An arginine juts from a strand of the bacterial large ribosomal subunit protein uL23, its positive charge set between an isoleucine and a proline. It belongs to a site that also takes in helical residues and hydrophobic loops, and the binder facing it here is a 122-residue nanobody.

The target sequence: MKDYRDVIIRPIITEQSMKLNEEHNKVTFEVAKDTNKIEVRQAVENLFGVKVKKVNIMNTKPKKKRVGRYTGKVGGYKKAVVTLAEGNNIPLFASEEE

The starting nanobody: DVQLVESGGGLVQPGGSLRLSCAASGRTFDGLIMGWFRQAPGKEREFIGAIYLKYGDTYYALSEKGRFTISRDNSKNTLYLQMNSLRPEDTAVYYCAAMMLNEDTKRYYNYWGQGTLVTVSS

This is the structural model for those sequences.
Amino acid sequence: MKDYRDVIIRPIITEQSMKLNEEHNKVTFEVAKDTNKIEVRQAVENLFGVKVKKVNIMNTKPKKKRVGRYTGKVGGYKKAVVTLAEGNNIPLFASEEE
Amino acid sequence: DVQLVESGGGLVQPGGSLRLSCAASGRTFDGLIMGWFRQAPGKEREFIGAIYLKYGDTYYALSEKGRFTISRDNSKNTLYLQMNSLRPEDTAVYYCAAMMLNEDTKRYYNYWGQGTLVTVSS
Repeated sequence: MKDYRDVIIRPIITEQSMKLNEEHNKVTFEVAKDTNKIEVRQAVENLFGVKVKKVNIMNTKPKKKRVGRYTGKVGGYKKAVVTLAEGNNIPLFASEEE
Repeated sequence: DVQLVESGGGLVQPGGSLRLSCAASGRTFDGLIMGWFRQAPGKEREFIGAIYLKYGDTYYALSEKGRFTISRDNSKNTLYLQMNSLRPEDTAVYYCAAMMLNEDTKRYYNYWGQGTLVTVSS
């Protein structure tokens, strides 16, 4: 069984993700590449003490990188947009105090 | 548990520079993210920027306009805010915040310092 901290890598903070948090009560995380919606829900609920309404998982595109004569993939990560149930929040940096 | 203490505030002339420190104490420094906020008299608390503790990536609010730099001393539990080209409008109480793991509950919590005053005036 994975530690929940191995599922949730870090919050993703961008202008778009902060807007989603403020307006739609969604929090965006980078998550482990081998995870799924069920593990992400469980991890977020347990790590932050909240109820999750919905999880949408997306994979970002890996980038090609040339090192000498080799071409490999660099980057690429899995992210999850987590919708919190009404009355729940994770106060990142979009919401200071309420 | 975890305590955050800001320092380095004071009086500085317009155009000057100031470096704020935020020391985190308590259990192991196992956090998710740390950041800086400020609150001018009569205004809402404003986000300045943040650093991800595991990877060291930084994010800054657009209003910051490139004058402020966030850094961290990996060997110490200390977050820094370097402020350059200071203006009277930067006068505020500056707060450090962090999302840290509580090892007893295995949950992340938000922690706030008590703030340090920065006054920019000639």

All the structures and effects that follow come from computation, not from experiment. Numbering runs sequentially along each chain, with no antibody scheme.

In the starting model, the binder's CDR1 pairs D30 with target R5, while CDR2 lies along target I9 to I13 and pairs D57 with target R10. CDR3 covers target L47 and F48, and a few framework residues join in. Each mutant is made from, and compared with, the best design so far, called the reference.

Q: Is the nanobody predicted to bind uL23 better with M99T?

A: No, worse. Binder M99, in CDR3, rests against target F48, and with threonine there the model cannot place the binder reliably. A short, polar side chain probably fails to reach a ring that methionine covers, though there is no dependable structure to check.

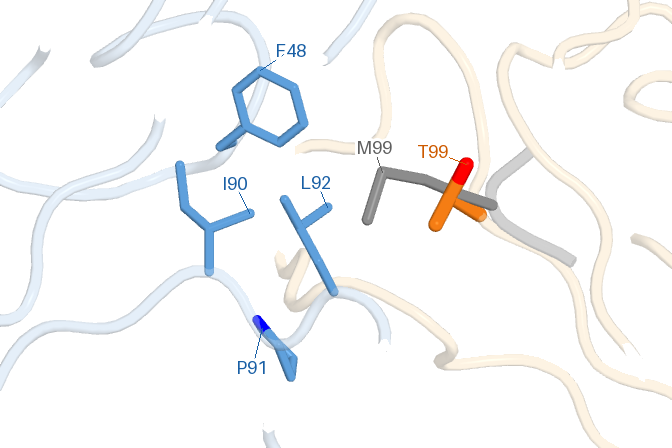
Binder M99T laid onto the reference pose, with the old side chain in gray, the new one in orange and target F48, I90, P91 and L92 in blue. Dashes in these pictures mark polar contacts in a single prediction; the text goes by what most predictions agree on, which may be fewer bonds.

Q: Does Y108M weaken or strengthen the modelled association?

A: It weakens it. Binder Y108, also in CDR3, lies against target L47 and F48 and makes a backbone-to-backbone hydrogen bond with that leucine. The mutant has no trustworthy pose. Methionine could make the same backbone bond, so the missing ring is the likelier cause.

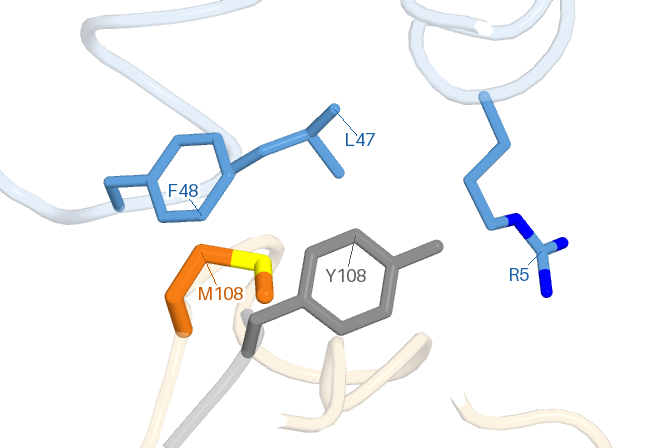
Binder Y108M laid onto the reference pose, beside target R5, L47 and F48.

Q: Does L101F make this a weaker binder in the prediction?

A: No, a stronger one. In CDR3, binder L101 touches target R5, whereas phenylalanine reaches both R5 and L47. A broad ring plausibly spans the gap between the arginine and the leucine. Elsewhere, binder L32 picks up target R10 and binder Y59 gains a hydrogen bond to the backbone of target E15, while binder Y55 leaves target I9. L101F is carried forward in the new reference.

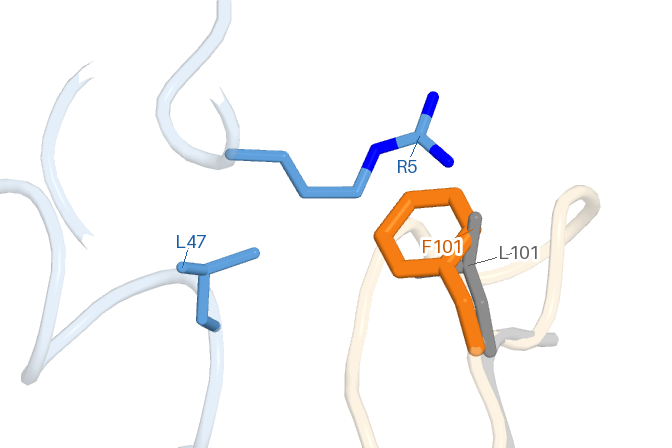
Binder L101F with target R5 and L47.

Q: How does F101V stack up against the reference on predicted binding?

A: Far behind it. Valine keeps neither of the ring's contacts, with target R5 and L47, presumably because it is too short. The losses spread: binder F47 comes off target M18, and target I13 loses both its contact with binder Y59 and its backbone hydrogen bond with binder Y52.

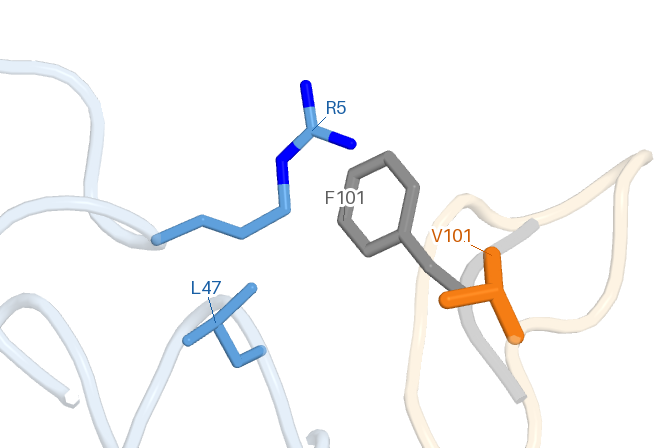
Binder F101V with target R5 and L47.

Q: If the binder carried F101M, would its computed binding get stronger?

A: No, it would weaken. Methionine still meets target R5 but misses target L47, and binder Y108 loses its own contact with that arginine. Being long and hydrophobic seems not to be enough here, which points to the ring's flat, rigid shape.

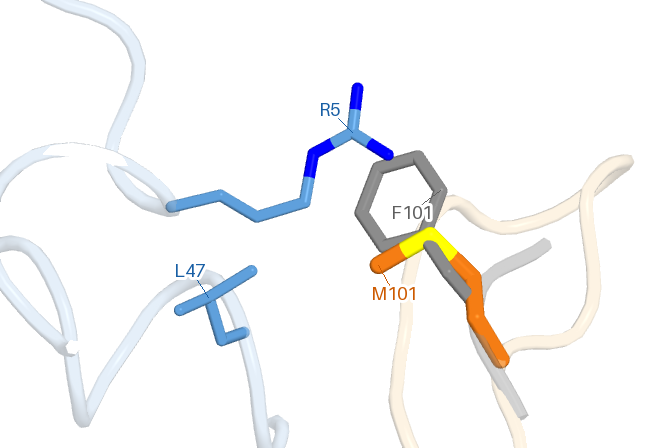
Binder F101M with target R5 and L47.

Q: Is Y52E bad news for predicted binding?

A: No, very good news: it rises sharply. Binder Y52, in CDR2, lies against target R10 and P11 and hydrogen bonds to the backbone of target P11 and I13. Glutamate gives up those bonds but forms a salt bridge with R10 while touching P11 and I13. A second acid on this arginine, alongside binder D57, is the likely source of the gain.

The surroundings adjust too. Binder L32 trades target R10 for F48, binder I33 gains target L92 and binder K54 gains target I9, while binder F47 leaves target I13 and binder Y59 loses its hydrogen bond to target E15. Y52E joins L101F in the reference.

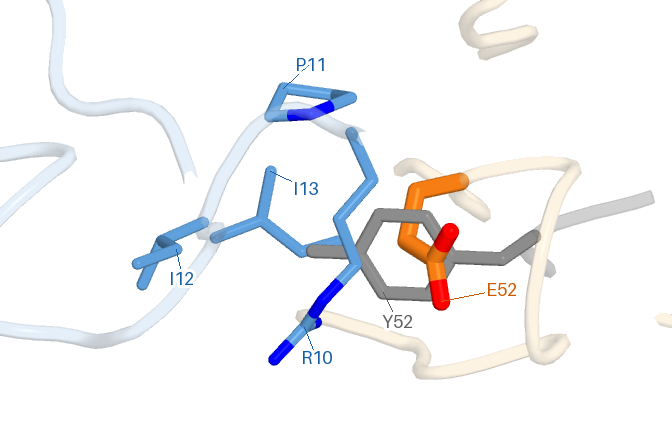
Binder Y52E with target R10, P11, I12 and I13.

Q: Is the nanobody expected to bind better with E52I?

A: No, worse. Isoleucine stays on target P11 but loses the salt bridge to R10 and the contact with I13. Binder K54 also slips off target I9, and binder Y59 off target T14 and E15. Hydrophobic contact alone apparently cannot stand in for the charge.

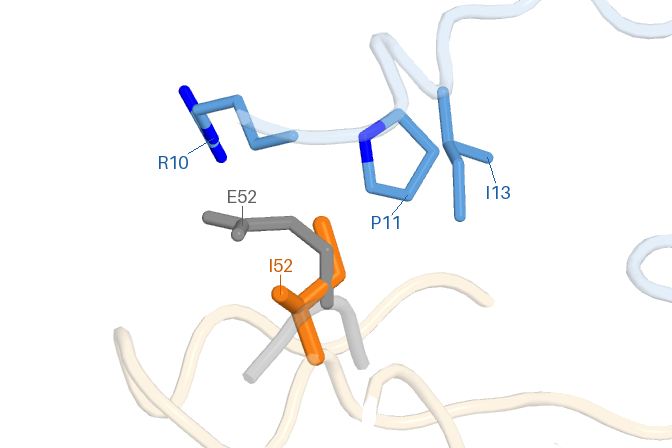
Binder E52I with target R10, P11 and I13.

Q: Does M100A weaken or strengthen the predicted association?

A: It does neither. This CDR3 position has no consistent contact with the target as methionine or as alanine, which may be why trimming it matters so little. Binder I33 loses target L92 at no clear cost, and the reference keeps M100.

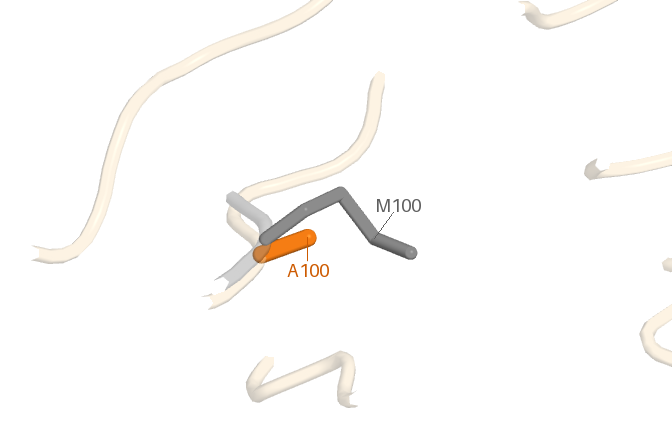
Binder M100A, with no target residue close enough to be drawn.

Q: Does I33F make this a weaker binder in the model?

A: Yes, weaker. Binder I33, in CDR1, nestles among target P11, L92 and F93, and phenylalanine retains only L92. The space seems to suit a compact, branched side chain, so a larger hydrophobic group ends up touching less of the target.

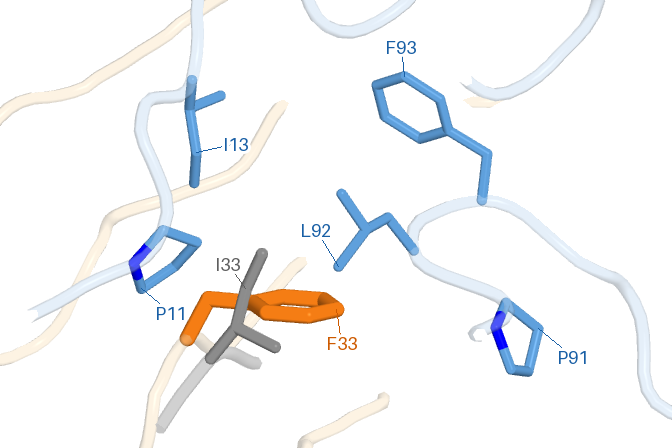
Binder I33F with target P11, I13, P91, L92 and F93.

Q: How does M99L compare with the reference on computed binding?

A: Roughly level. Binder M99 now contacts target F48, I90 and L92, while leucine meets only F48. Taken with the threonine result, this suggests that a hydrophobic side chain reaching F48 does most of this position's work. The reference keeps methionine.

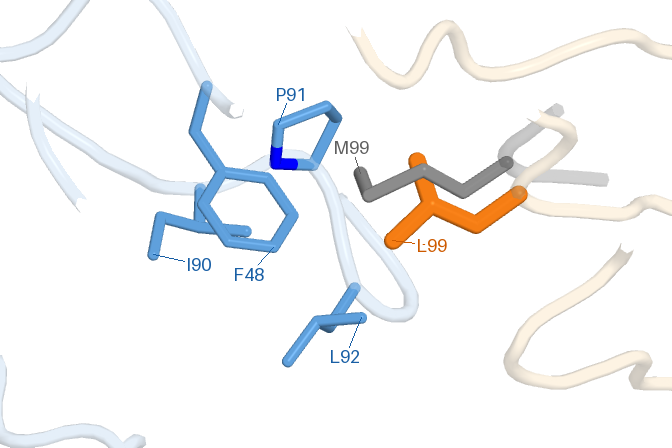
Binder M99L with target F48, I90, P91 and L92.

Q: If the binder carried F101L, would its predicted binding get stronger?

A: No, it would weaken instead. Going back to leucine keeps target R5 but gives up target L47. That arginine also loses its salt bridge with binder E103 and its contact with binder Y108, and a new contact between binder N110 and target F93 does not make up the difference. The ring may help arrange its CDR3 neighbors around R5.

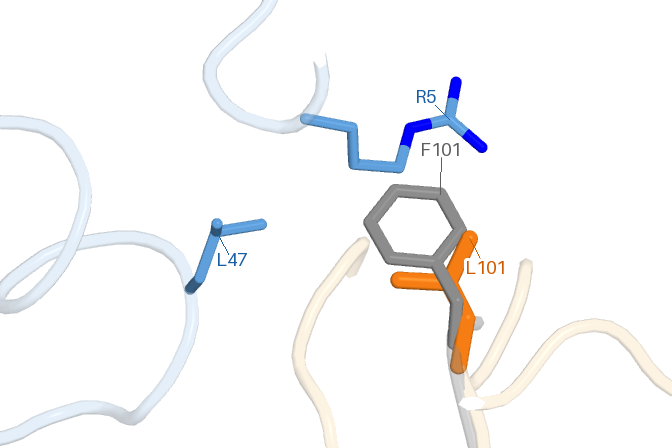
Binder F101L with target R5 and L47.

Q: Is Y108M bad news for modelled binding now that F101 and E52 are in place?

A: Yes, binding suffers. This time there is a pose to inspect. Methionine preserves the backbone hydrogen bond with target L47 and still lies against L47 and F48, but it lacks tyrosine's contact with target R5. As at binder position 101, an aromatic ring seems useful for touching the arginine and the hydrophobic patch at once.

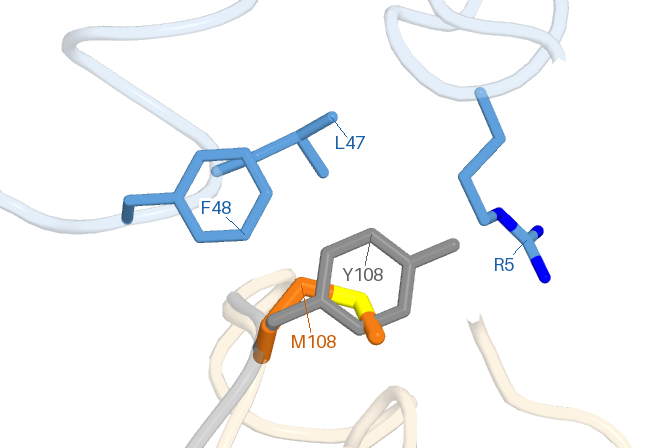
Binder Y108M with target R5, L47 and F48.

Q: Is the nanobody predicted to bind better with T58L?

A: No, about the same. Binder T58, in CDR2, only grazes target I13, and leucine does likewise. The extra hydrophobic surface appears to find no partner, and the replacement is not kept.

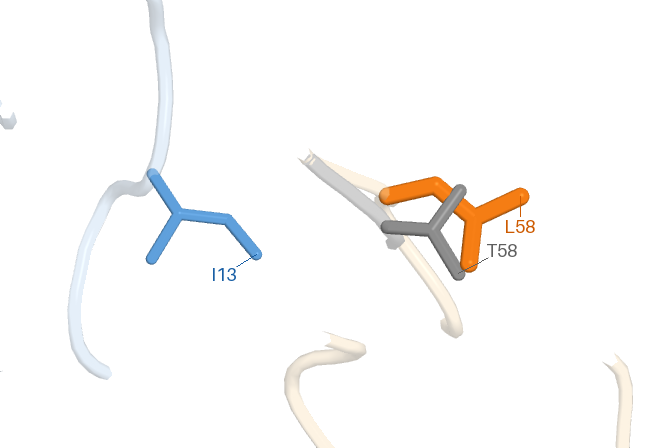
Binder T58L with target I13.

Q: Does A98R weaken or strengthen the computed association?

A: Neither. Binder A98, near the start of CDR3, brushes target L92, and arginine makes no lasting contact with the target. Tolerance of so much added bulk and charge suggests that the side chain points away from the interface. Alanine stays.

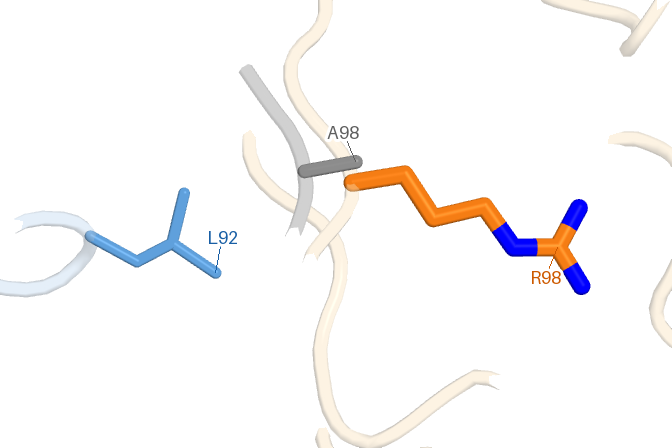
Binder A98R with target L92.

Q: Is G31I expected to make this a weaker binder?

A: Yes, much weaker. Neither glycine nor isoleucine at this CDR1 position holds a contact with the target, yet the pose shifts and binder Y59 loses target E15. Direct contacts do not explain the drop. Glycine may allow a loop shape that a bulky, branched residue cannot adopt.

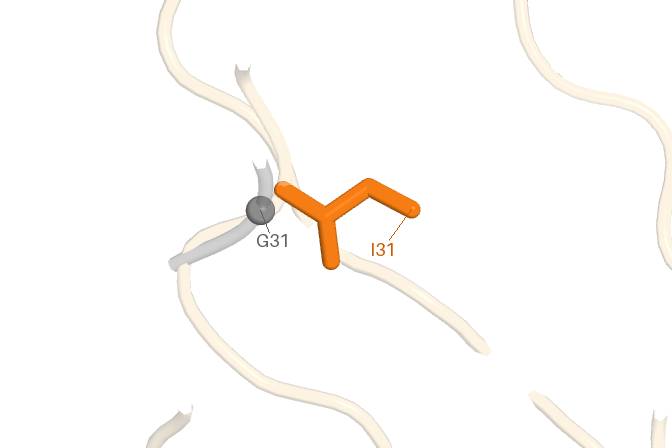
Binder G31I, with the old binder laid onto the new pose and no target residue close enough to be drawn.

Q: Where does A97G stand against the reference on predicted binding?

A: About level. Alanine and glycine both make only glancing contact with target L92 from the base of CDR3, so the methyl group seems to add little. The reference is unchanged.

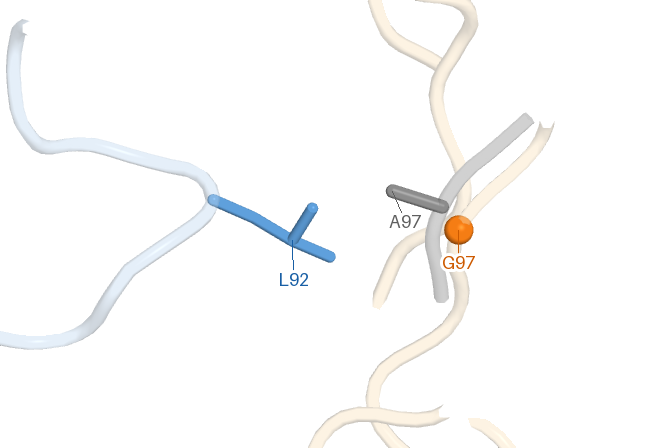
Binder A97G with target L92.

Q: With N110A, would the modelled binding get stronger?

A: No, it would stay about the same. Binder N110, in CDR3, skims target P91 and L92 in the reference. Alanine settles against P91, and binder A97 against L92, but these small contacts bring no clear benefit. The replacement is left behind.

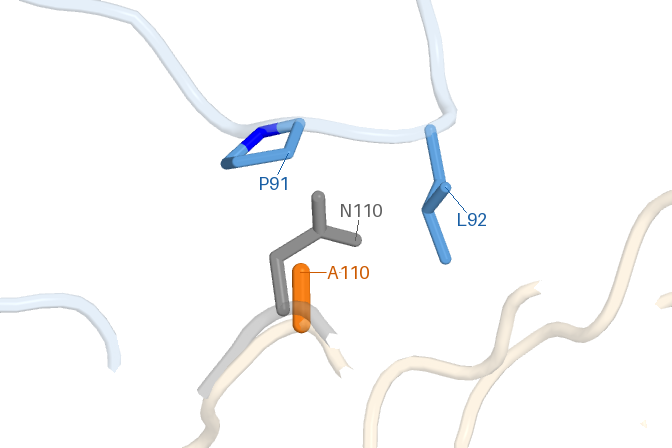
Binder N110A with target P91 and L92.

Q: Is I51T bad news for predicted binding?

A: No, it is neutral news. Binder I51, in CDR2, hardly reaches target I13, and threonine is no different. Although next to binder E52, this side chain appears to play little part in the interface, and the reference keeps isoleucine.

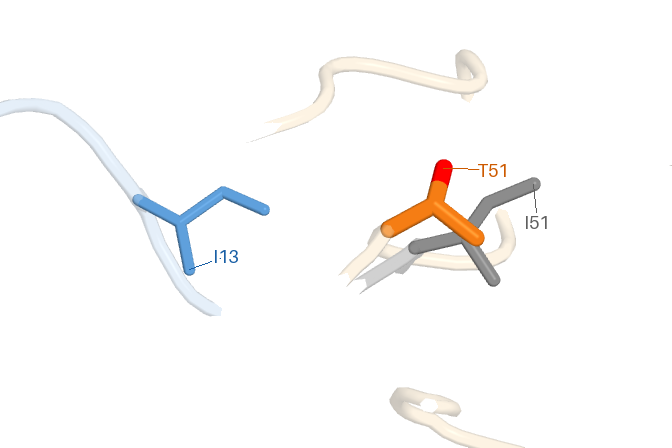
Binder I51T with target I13.

Q: Does the nanobody bind better in the model with K106I?

A: No, far worse. Binder K106, in CDR3, has only marginal contact with target N46 and L47, yet the mutant cannot be placed with confidence. Those contacts do not account for so large an effect. A branched, hydrophobic residue might disturb the loop that presents binder R107 and Y108.

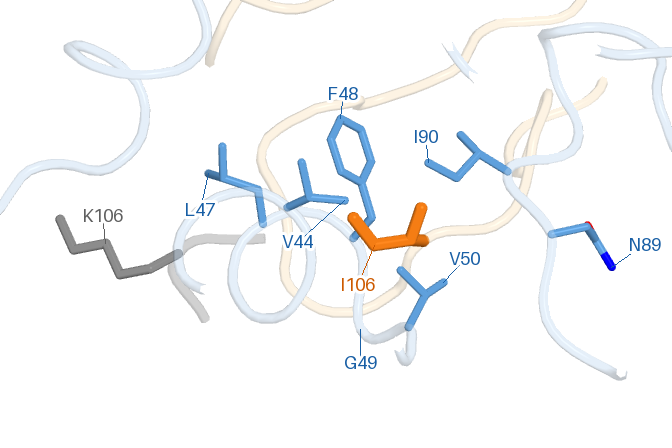
Binder K106I laid onto the reference pose, near target residues including L47, F48 and G49.

The best design overall carries L101F and Y52E. It is predicted to bind far better than the starting nanobody, with moderate confidence in the modelled interface.

Its sequence: DVQLVESGGGLVQPGGSLRLSCAASGRTFDGLIMGWFRQAPGKEREFIGAIELKYGDTYYALSEKGRFTISRDNSKNTLYLQMNSLRPEDTAVYYCAAMMFNEDTKRYYNYWGQGTLVTVSS

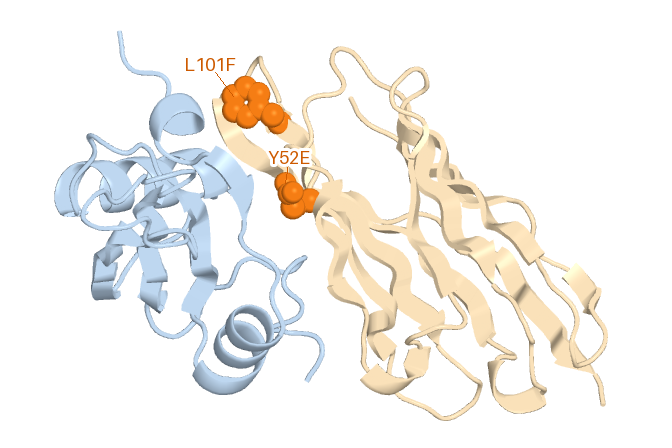
The whole final complex, with the target in pale blue, the binder in pale orange and the side chains changed by L101F and Y52E as orange spheres.

Against this face of uL23, the predictions favor acids at the arginines and well-fitted hydrophobic groups around them. Target R10 is best served by glutamate at binder position 52, alongside binder D57. Target R5 pairs with binder D30 and E103, although these two, like D57, are not tested by any replacement. Aromatic rings are preferred at binder positions 101 and 108, where phenylalanine and tyrosine each link target R5 to L47. Binder position 99 does well with methionine or leucine against target F48, and position 33 with isoleucine among target P11, L92 and F93.

The predictions argue against swapping either CDR3 ring for a non-aromatic side chain, and against threonine at binder position 99, phenylalanine at 33 or loss of the charge at 52. The replacements tried at binder positions 51, 58, 97, 98, 100 and 110 make little difference. Sparse contact does not guarantee that a position is free to change, however: binder G31 and K106 scarcely meet the target, and the predictions strongly favor both over isoleucine.